# Minibinder design review: a phosphoesterase from Eubacteriales

Target sequence: MKIVVFSDSHGAVSNMEDVIRREHPELVLHLGDLCRDIEEIQRRFPQQTIQNVCGNCDGFTETPDQRILRVEGKRILMMHGHRYNVKLTYASAAYAAREAEADILLFGHTHIPYCEQVDGLWMLNPGSCGGRGATYGVISLENGEVMCYTVGIAPER

Starting binder sequence: RKVEVVESSEEIKERFFERFERNAEEIARRYRRDFSLERALEAARDQKAEGDPRFLEFNAEVFLAALAEAESVSEEEKRELRRYVRRLRSQ

Modelled complex:
């Protein structure tokens, strides 16, 4: 299974559309800032399975600020990260993930792509999918194995 | 049906805050080595009182515990920062 992870899109709907058409993901996850961007993607791809959380710029919304998903036997904790102060340290978000028995932690907010496995926990920040130097994340789930990485989005000329 | 939402946002938060002091102290211990006043002030701006106040309380406790052991900050600066954070918590 291929999962594409976006965060901090801030209006960059076209970038997300291009990535979805290229990657053909079974699941798209969006980590907030802004929920309205991924809602537009859902309209453009009505059959795409999408889950999202809200970020600090999303104002009042019914979208929760975090979720746990079970995908192919793996537990994924997804959040924007602003609540857990990820600009200060990743440690609070990591402890929340371990308390939730997550296999994978997804967070955004910093606009800095990051991918590392620490003590059995995969930690992935897809970076910002908007602006110069845009990035996204990929999660591959095959035969009980998890692989996470980040990918650059080529700038439009 | 390969994707299932397992827990609500509130259930996740309740579990995280169940061990408030232990988690805050352990996180502070790890943060202490890399304490940065600039990053702490940036993080404080993101921690306005909107939303769930339990995060404001928790993040302040982590900050105060880390600040207590920070060697890169003068005792006078520590006192001023402690006062500032305590004011935020009492709002």
């Amino acid at each position: 299974m291929k999962i594409v992870v976006f965060s901090d899109s801030h209006g960059a709907v076209s970038n997300m559309e291009d990535v979805i058409r290229r990657e053909h993901p079974e699941l798209v996850l969006h980590l907030g800032d802004l929920c309205r961007d991924i809602e537009e993607i859902q309209r453009r791809f009505p059959q795409q399975t999408i889950q999202n959380v809200c970020g600090n710029c999303d104002g009042f919304t019914e979208t929760p600020d975090q979720r746990i998903l079970r995908v192919e036997g793996k537990r994924i904790l997804m959040m924007h990260g602003h609540r857990y102060n990820v600009k200060l340290t990743y440690a609070s978000a990591a402890y929340a993930a371990r308390e939730a028995e997550a296999d994978i932690l997804l967070f955004g907010h910093t606009h800095i792509p990051y991918c590392e496995q620490v003590d059995g926990l995969w930690m992935l920040n897809p970076g910002s999918c908007g602006g110069r130097g845009a990035t996204y994340g990929v999660i591959s789930l095959e035969n009980g194995e998890v692989m996470c990485y980040t990918v650059g989005i080529a700038p439009e000329r | 049906r390969k994707v299932e939402v397992v827990e609500s946002s509130e259930e996740i938060k309740e579990r995280f805050f169940e061990r408030f002091e232990r988690n805050a102290e352990e996180i502070a211990r790890r943060y202490r080595r890399d304490f940065s006043l600039e990053r702490a002030l940036e993080a404080a701006r993101d921690q306005k009182a909107e939303g769930d106040p339990r995060f404001l309380e928790f993040n302040a406790e982590v900050f105060l515990a880390a600040l207590a052991e920070a060697e890169s900050v003068s005792e006078e600066e520590k006192r001023e920062l402690r006062r500032y954070v305590r004011r935020l918590r009492s709002q």

Every structure described here, and every gain or loss in binding, is a computational estimate rather than a measurement.

## The strand and the helical face

Step 1. Introducing Val6Gln and Asp52Tyr into the binder sharply decreases its predicted affinity for the target. In the starting design, Val6 sits in the binder's strand, pairs its backbone with target Ile68 and packs against Ile68 and Arg70. Asp52, in a binder loop, only grazes target Arg83. The variant has no reliable pose. A polar glutamine may suit the strand packing poorly, but the mutations are not tested apart. The starting design remains the baseline, the best design so far.

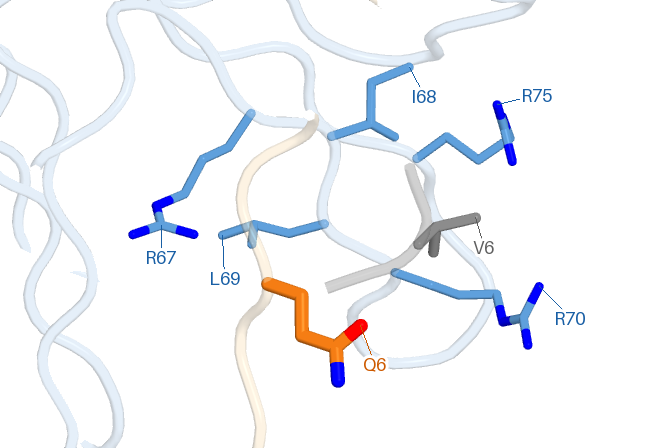
Val6Gln, overlaid on the earlier pose near target Ile68 and Arg70, with the old side chain gray, the new one orange and target residues blue. Each close-up shows one of several predicted models, with close polar atoms joined by dashes; only those that persist from model to model count as bonds in the text.

Step 2. Following Val6Trp, Phe16Leu, Ala40Phe and Asp46Gln, the complex is predicted to be less stable. Besides Val6, this replaces Phe16 in the binder's first helix, which packs on target Tyr84 and Ala96. In its second helix, Ala40 lightly touches target Leu88, while Asp46 forms a salt bridge with target Lys87 and a hydrogen bond with His109. The variant cannot be placed with confidence, so the cause is unresolved. The baseline stands.

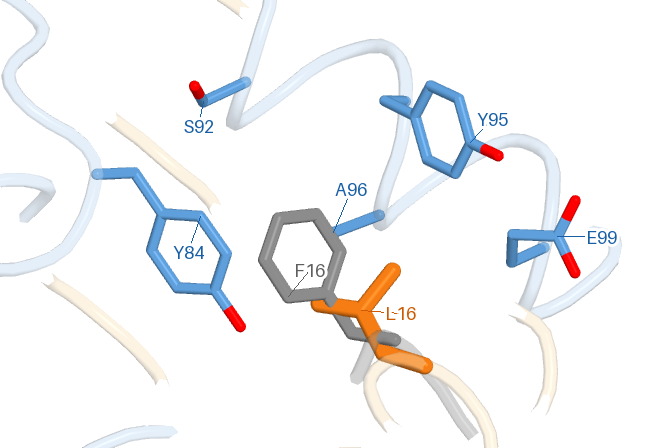
Phe16Leu beside target Tyr84, Tyr95 and Ala96.

## Around target Lys87 and Arg83

Step 3. After Arg39Tyr, the binder is predicted to bind more tightly. This second-helix position gives up a hydrogen bond to the backbone of target Leu88 and packs against Lys87 instead. Removing a positive charge near that lysine may help. Contacts also shift elsewhere: binder Phe20 gains packing on target Tyr95, and binder Asp46 loses its bridge to Lys87. Tyr39 enters the baseline.

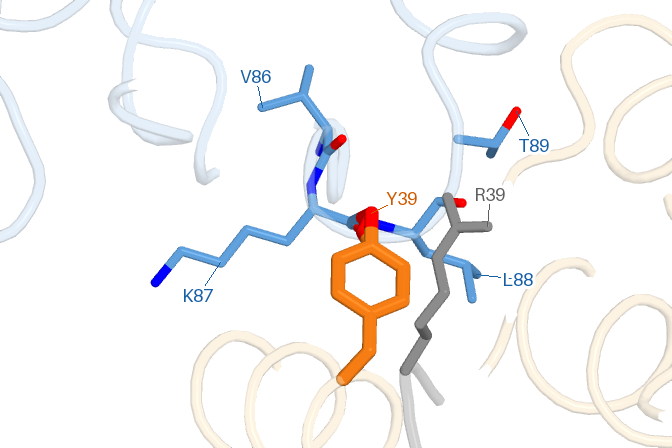
Arg39Tyr next to target Lys87 and Leu88.

Step 4. The predicted outcome of Asp46Pro is a large loss of binding to the target. In the baseline, binder Asp46 packs against target His109 and hydrogen-bonds to it, whereas the variant has no dependable pose. Proline cannot make that side-chain bond and lacks the backbone NH that a helix needs, so it probably harms both the contact and the helix presenting it. Asp46 stays.

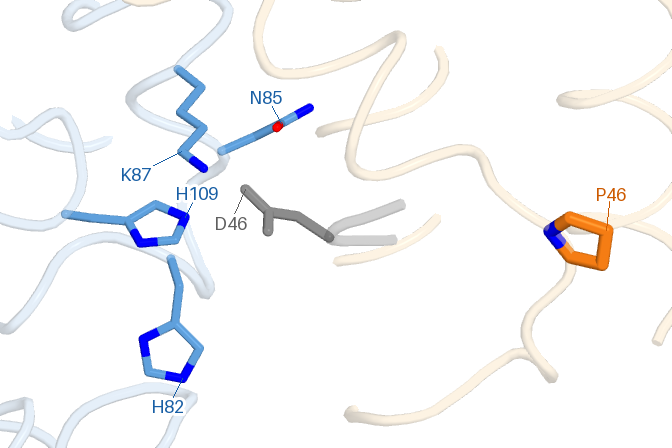
Asp46Pro, overlaid on the earlier pose near target Lys87 and His109.

Step 5. Introducing Lys13Glu and Tyr39Glu increases the binder's predicted affinity. Lys13, in the first helix, bridges to target Asp65 but lies close to the like-charged Arg83. Glu13 reverses this, bridging to Arg83 while sitting near Asp65. Glu39 only brushes target Lys87 and Ile112, which suggests that the tyrosine's packing is dispensable. Added negative charge plausibly suits this basic patch, though neither mutation can be credited alone. Both carry forward.

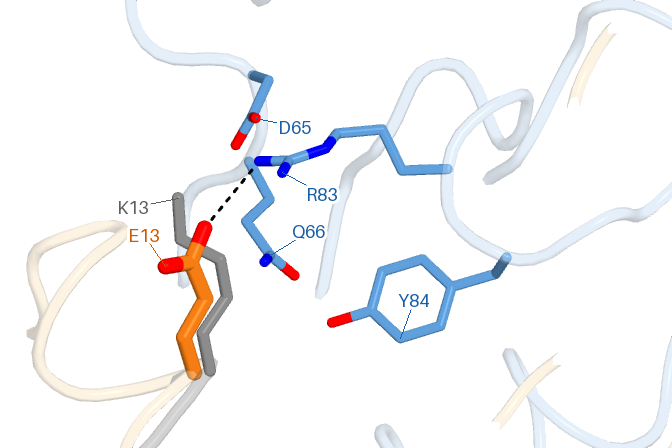
Lys13Glu with target Asp65, Gln66 and Arg83.

## The N-terminal segment and the first helix

Step 6. Following Lys2Arg and Ser8Thr, the modelled complex is more stable. Both are conservative changes in the binder loops flanking its strand. Position 2 skims target Arg70, Val71 and Glu72 before and after, and position 8 makes no lasting contact in either form. Binder Phe20 loses its packing on target Tyr95. The contacts do not explain the gain, but both mutations join the baseline.

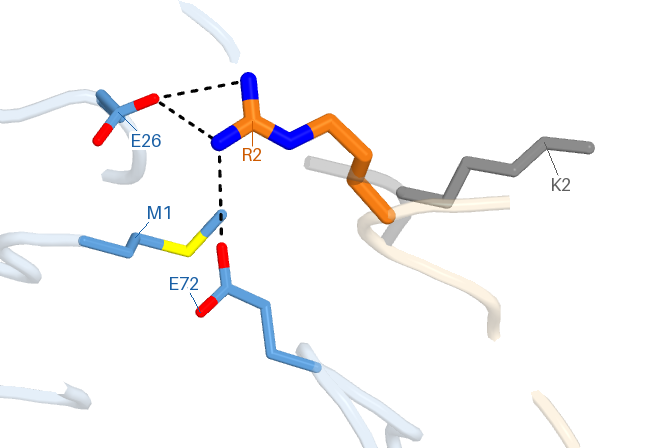
Lys2Arg near target Met1, Glu26 and Glu72.

Step 7. After Glu4Gln and Arg19Phe, the binder is expected to bind much more loosely. Gln4 keeps the strand's backbone hydrogen bond to target Arg70 but loses the salt bridge to it. In the binder's first helix, Phe19 packs on target Tyr95 and Glu99, without the arginine's salt bridge to Glu99 or its backbone-mediated bond with Tyr95. Packing seems a poor substitute for these charge pairs, although their separate costs are unknown. The baseline is unchanged.

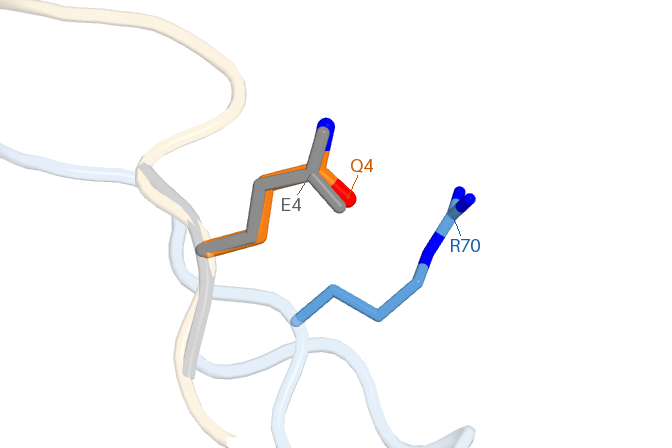
Glu4Gln beside target Arg70.

Step 8. The outcome of Glu13Phe and Phe16Tyr is a large predicted loss of binding. Phe13 gives up the bridge to target Arg83 and makes only glancing contact with Tyr84. Tyr16 still packs on target Tyr95 and Ala96, but no longer on Tyr84. Farther away, binder Glu7 loses its bridge to target Arg75. The missing charge at 13, or an added hydroxyl in a largely nonpolar site at 16, could be responsible. Neither is kept.

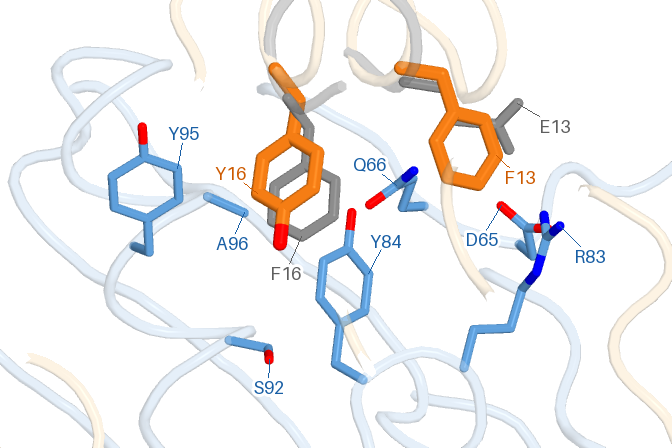
Phe16Tyr and Glu13Phe among target Asp65, Arg83, Tyr84, Tyr95 and Ala96.

## Polar contacts across the interface

Step 9. Introducing Glu4Tyr, Arg19Gln, Arg30Ala and Glu50Ile greatly decreases the computed affinity. Tyr4 retains the backbone pairing with target Arg70, but packing replaces the salt bridge. Ile50, in the second helix, makes a similar trade at target Arg83. Gln19 and Ala30, both in the first helix, have no steady contact, so the bridges to target Glu99 and Asp119 disappear. The combined loss of charge pairing is a likely cause, and the baseline holds.

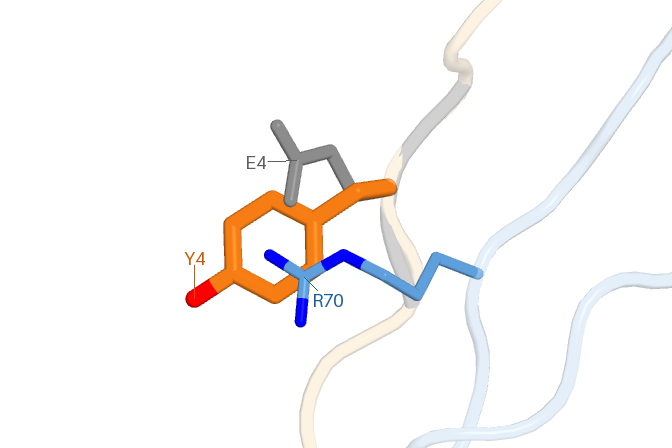
Glu4Tyr against target Arg70.

Step 10. Following Arg33Met and Asp46Ser, the complex is predicted to be far less stable. In the baseline, binder Arg33 reaches from a loop to hydrogen-bond with the backbone of target Lys87 and Leu88, and packs on Tyr90. Methionine cannot donate those bonds, and serine may be too short to replace Asp46 at target His109. With no trustworthy pose for the variant, both explanations are tentative. The mutations are dropped.

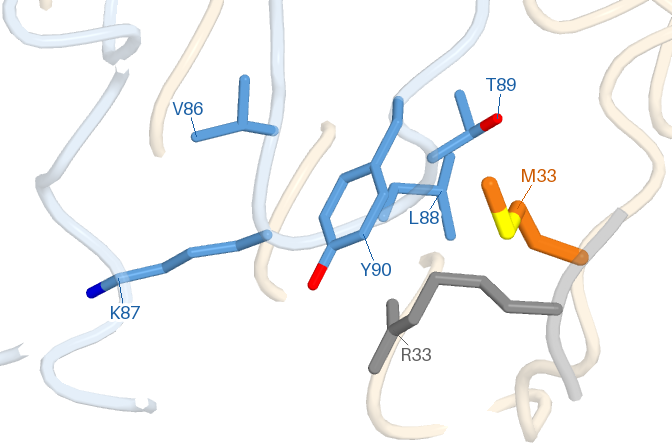
Arg33Met near target Lys87, Leu88 and Tyr90.

Step 11. After Glu4Gln and Gln47Arg, the binder is predicted to bind far more weakly. Gln4 again removes the charge that pairs with target Arg70. Gln47, in the binder's second helix, packs on target Asn85, and an arginine here would bring positive charge toward Arg83 and Lys87. Either change could hurt, but the variant yields no clear binding geometry to distinguish them. The baseline remains.

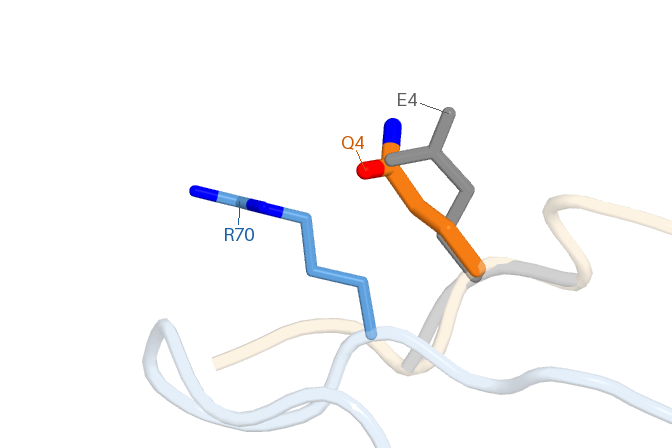
Glu4Gln and target Arg70.

## The target surface from His82 to Thr89

Step 12. The predicted outcome of Glu50Tyr is a loss of binding. Binder Glu50 forms a salt bridge with target Arg83, whereas the tyrosine packs on target Asn56 and His82. Because this mutation stands alone, it gives fairly direct evidence that an acid suits the position better than an aromatic ring, presumably through charge pairing. Glu50 is retained.

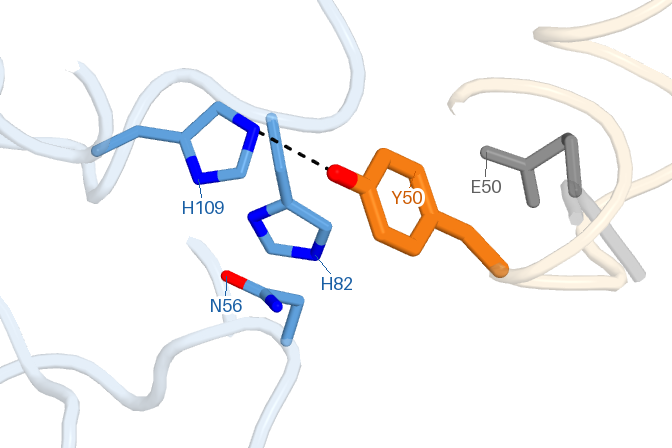
Glu50Tyr near target Asn56, His82 and His109, with the old binder overlaid on the new pose.

Step 13. Introducing Arg30Lys and Asn59Ala strongly decreases the predicted affinity. Binder Arg30 bridges to target Asp119 and packs against the like-charged Arg98. Asn59, in the binder's third helix, hydrogen-bonds to the backbone of target Arg83. Lysine preserves the charge, while alanine cannot preserve the side-chain bond, which makes position 59 the likelier culprit. The variant's pose is too uncertain to confirm this, and the baseline stands.

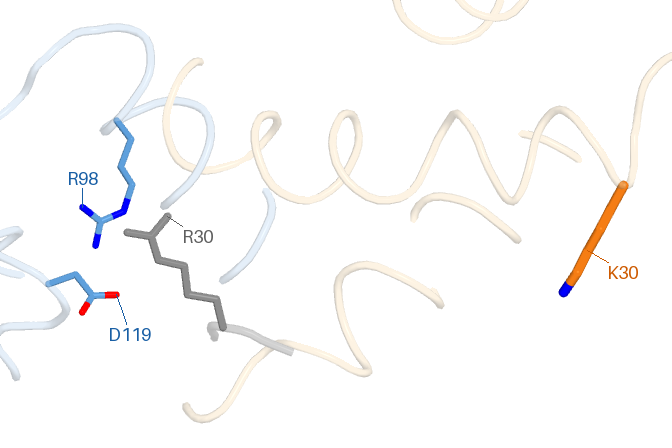
Arg30Lys, overlaid on the earlier pose beside target Arg98 and Asp119.

Step 14. Following Arg30Gly, Asp46Glu, Glu50Asp and Arg86Glu, the complex is predicted to be more stable. The longer Glu46 keeps the hydrogen bond to target His109 and adds a salt bridge to Lys87. Asp50 keeps the bridge to target Arg83 and also packs against it. Gly30 loses the bridge to target Asp119, but escapes the like-charged Arg98 and hydrogen-bonds through its backbone to Thr89. Position 86, in the binder's fourth helix, has no steady contact before or after.

Binder Glu13 and Tyr31 also gain hydrogen bonds, to target Gln66 and Asn85 respectively. Better placement of acids against the basic patch is a reasonable explanation, but no single mutation is isolated. All four enter the baseline.

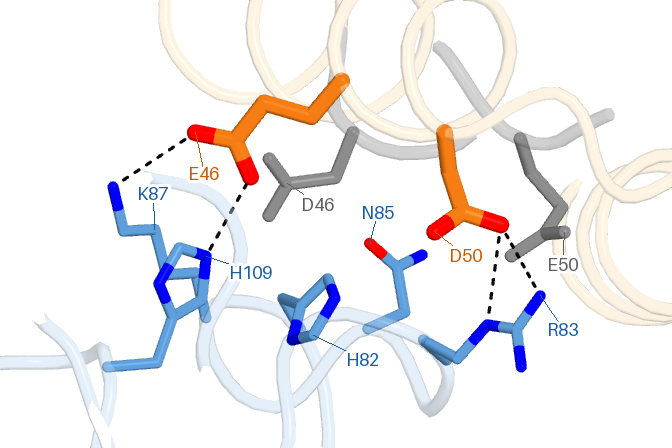
Asp46Glu and Glu50Asp facing target Arg83, Lys87 and His109.

## Packing near target Leu88 and Tyr84

Step 15. After Glu4Leu and Ala43Ile, the binder is expected to bind much less tightly. Leu4 keeps the backbone bond to target Arg70 but cannot form the salt bridge, and binder Val6 also stops packing on that arginine. In the second helix, Ala43 packs on target Leu88, while the bulkier isoleucine touches Lys87 as well. The lost charge pair may be the cause, though crowding at 43 cannot be excluded. Neither mutation carries forward.

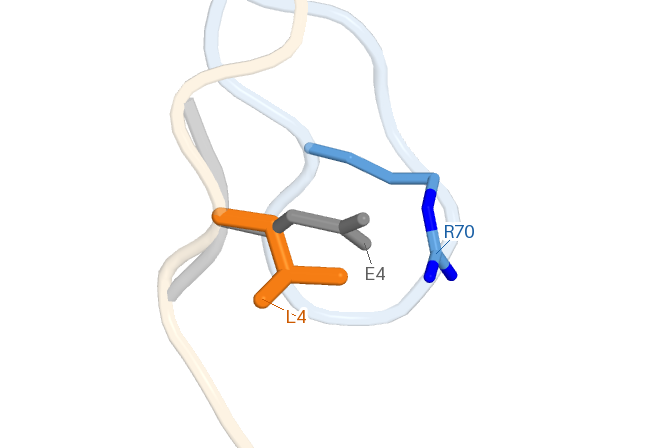
Glu4Leu next to target Arg70.

Step 16. The outcome of Phe55Leu is a large loss of predicted binding. Both residues pack from the binder's third helix onto target Arg83 and Tyr84. Elsewhere, binder Glu7 loses its bridge to target Arg75, and binder Asn23 and Ile27 lose packing on target Tyr95 and Ser92 respectively. The unchanged partners at 55 do not explain the drop, but a broad aromatic ring may fit them better and help seat the whole binder. Phe55 stays.

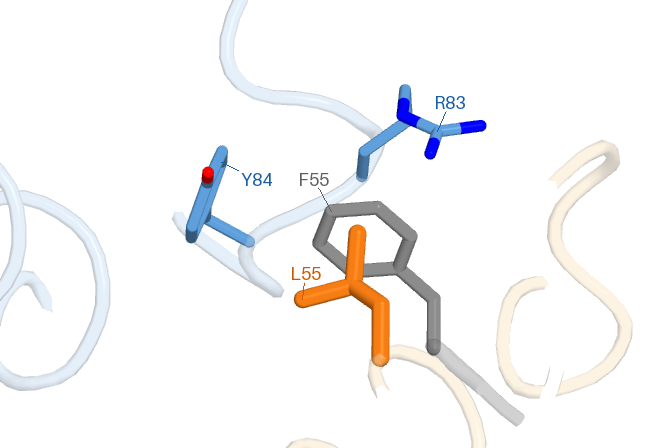
Phe55Leu against target Arg83 and Tyr84.

Step 17. Introducing Arg19His and Phe35Ile markedly decreases the modelled affinity. Histidine is shorter than arginine and usually neutral, and His19 retains none of the contacts with target Tyr95 and Glu99. Ile35, in a binder loop, packs on target Leu88 as the phenylalanine does, although nearby binder Arg32 loses its bond to the backbone of target Lys87. Losing Arg19 is the more visible cause, but it is not isolated. The baseline is kept.

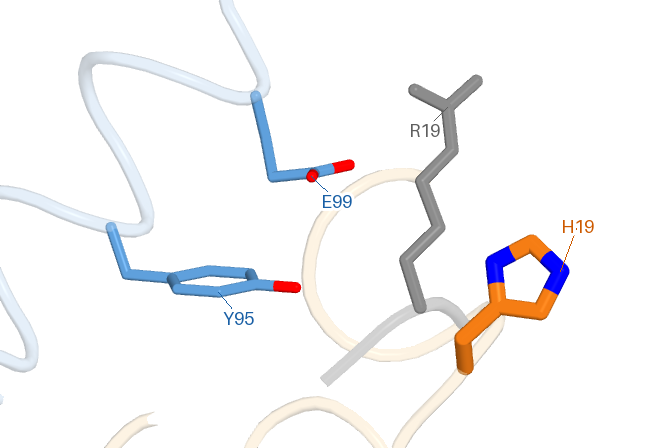
Arg19His beside target Tyr95 and Glu99.

## What this target wants from a binder

The best design overall comes from step 14. It has a confidently modelled interface and is predicted to bind far better than the starting design. Its net mutations are Lys2Arg, Ser8Thr, Lys13Glu, Arg30Gly, Arg39Glu, Asp46Glu, Glu50Asp and Arg86Glu.

Final binder sequence: RRVEVVETSEEIEERFFERFERNAEEIARGYRRDFSLEEALEAAREQKADGDPRFLEFNAEVFLAALAEAESVSEEEKRELRRYVERLRSQ

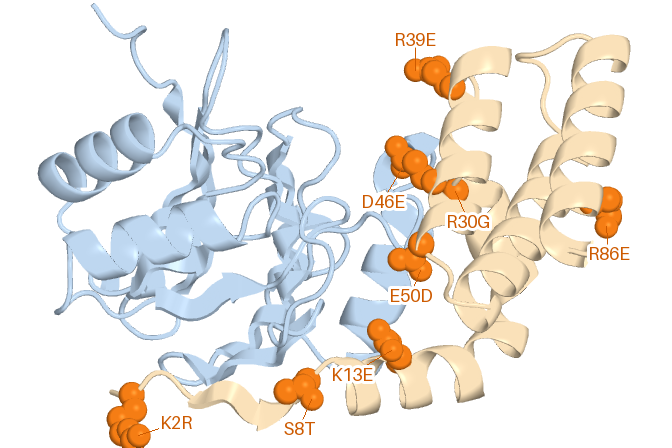
The whole final complex, with the target pale blue, the binder pale orange and side chains that differ from the start as orange spheres.

The predictions favor a binder strand paired with target Ile68 and Arg70, with valine at binder position 6 for packing and glutamate at 4 for the salt bridge. Along the first helix, they favor nonpolar Ile12 against target Ile68 and Leu77, Phe16 against Tyr84, Tyr95 and Ala96, and a long, positive Arg19 reaching Glu99. Every variant that replaces Glu4, Val6, Phe16 or Arg19 is predicted to bind more weakly, though each also carries other mutations.

The target's basic patch appears to want acids: binder Glu13 and Asp50 at Arg83, and Glu46 at Lys87 and His109. The best model also has binder Phe55 on target Arg83 and Tyr84, Asn59 bonded to the Arg83 backbone, and Tyr31, Phe35, Ala43 and Phe63 packed around target Leu88.

The single mutations give the clearest guidance on what to avoid: proline at binder position 46, tyrosine at 50, leucine at 55 and a return to arginine at 39. More broadly, the predictions favor keeping the salt bridges to target Arg70, Arg83 and Glu99 over exchanging them for extra packing.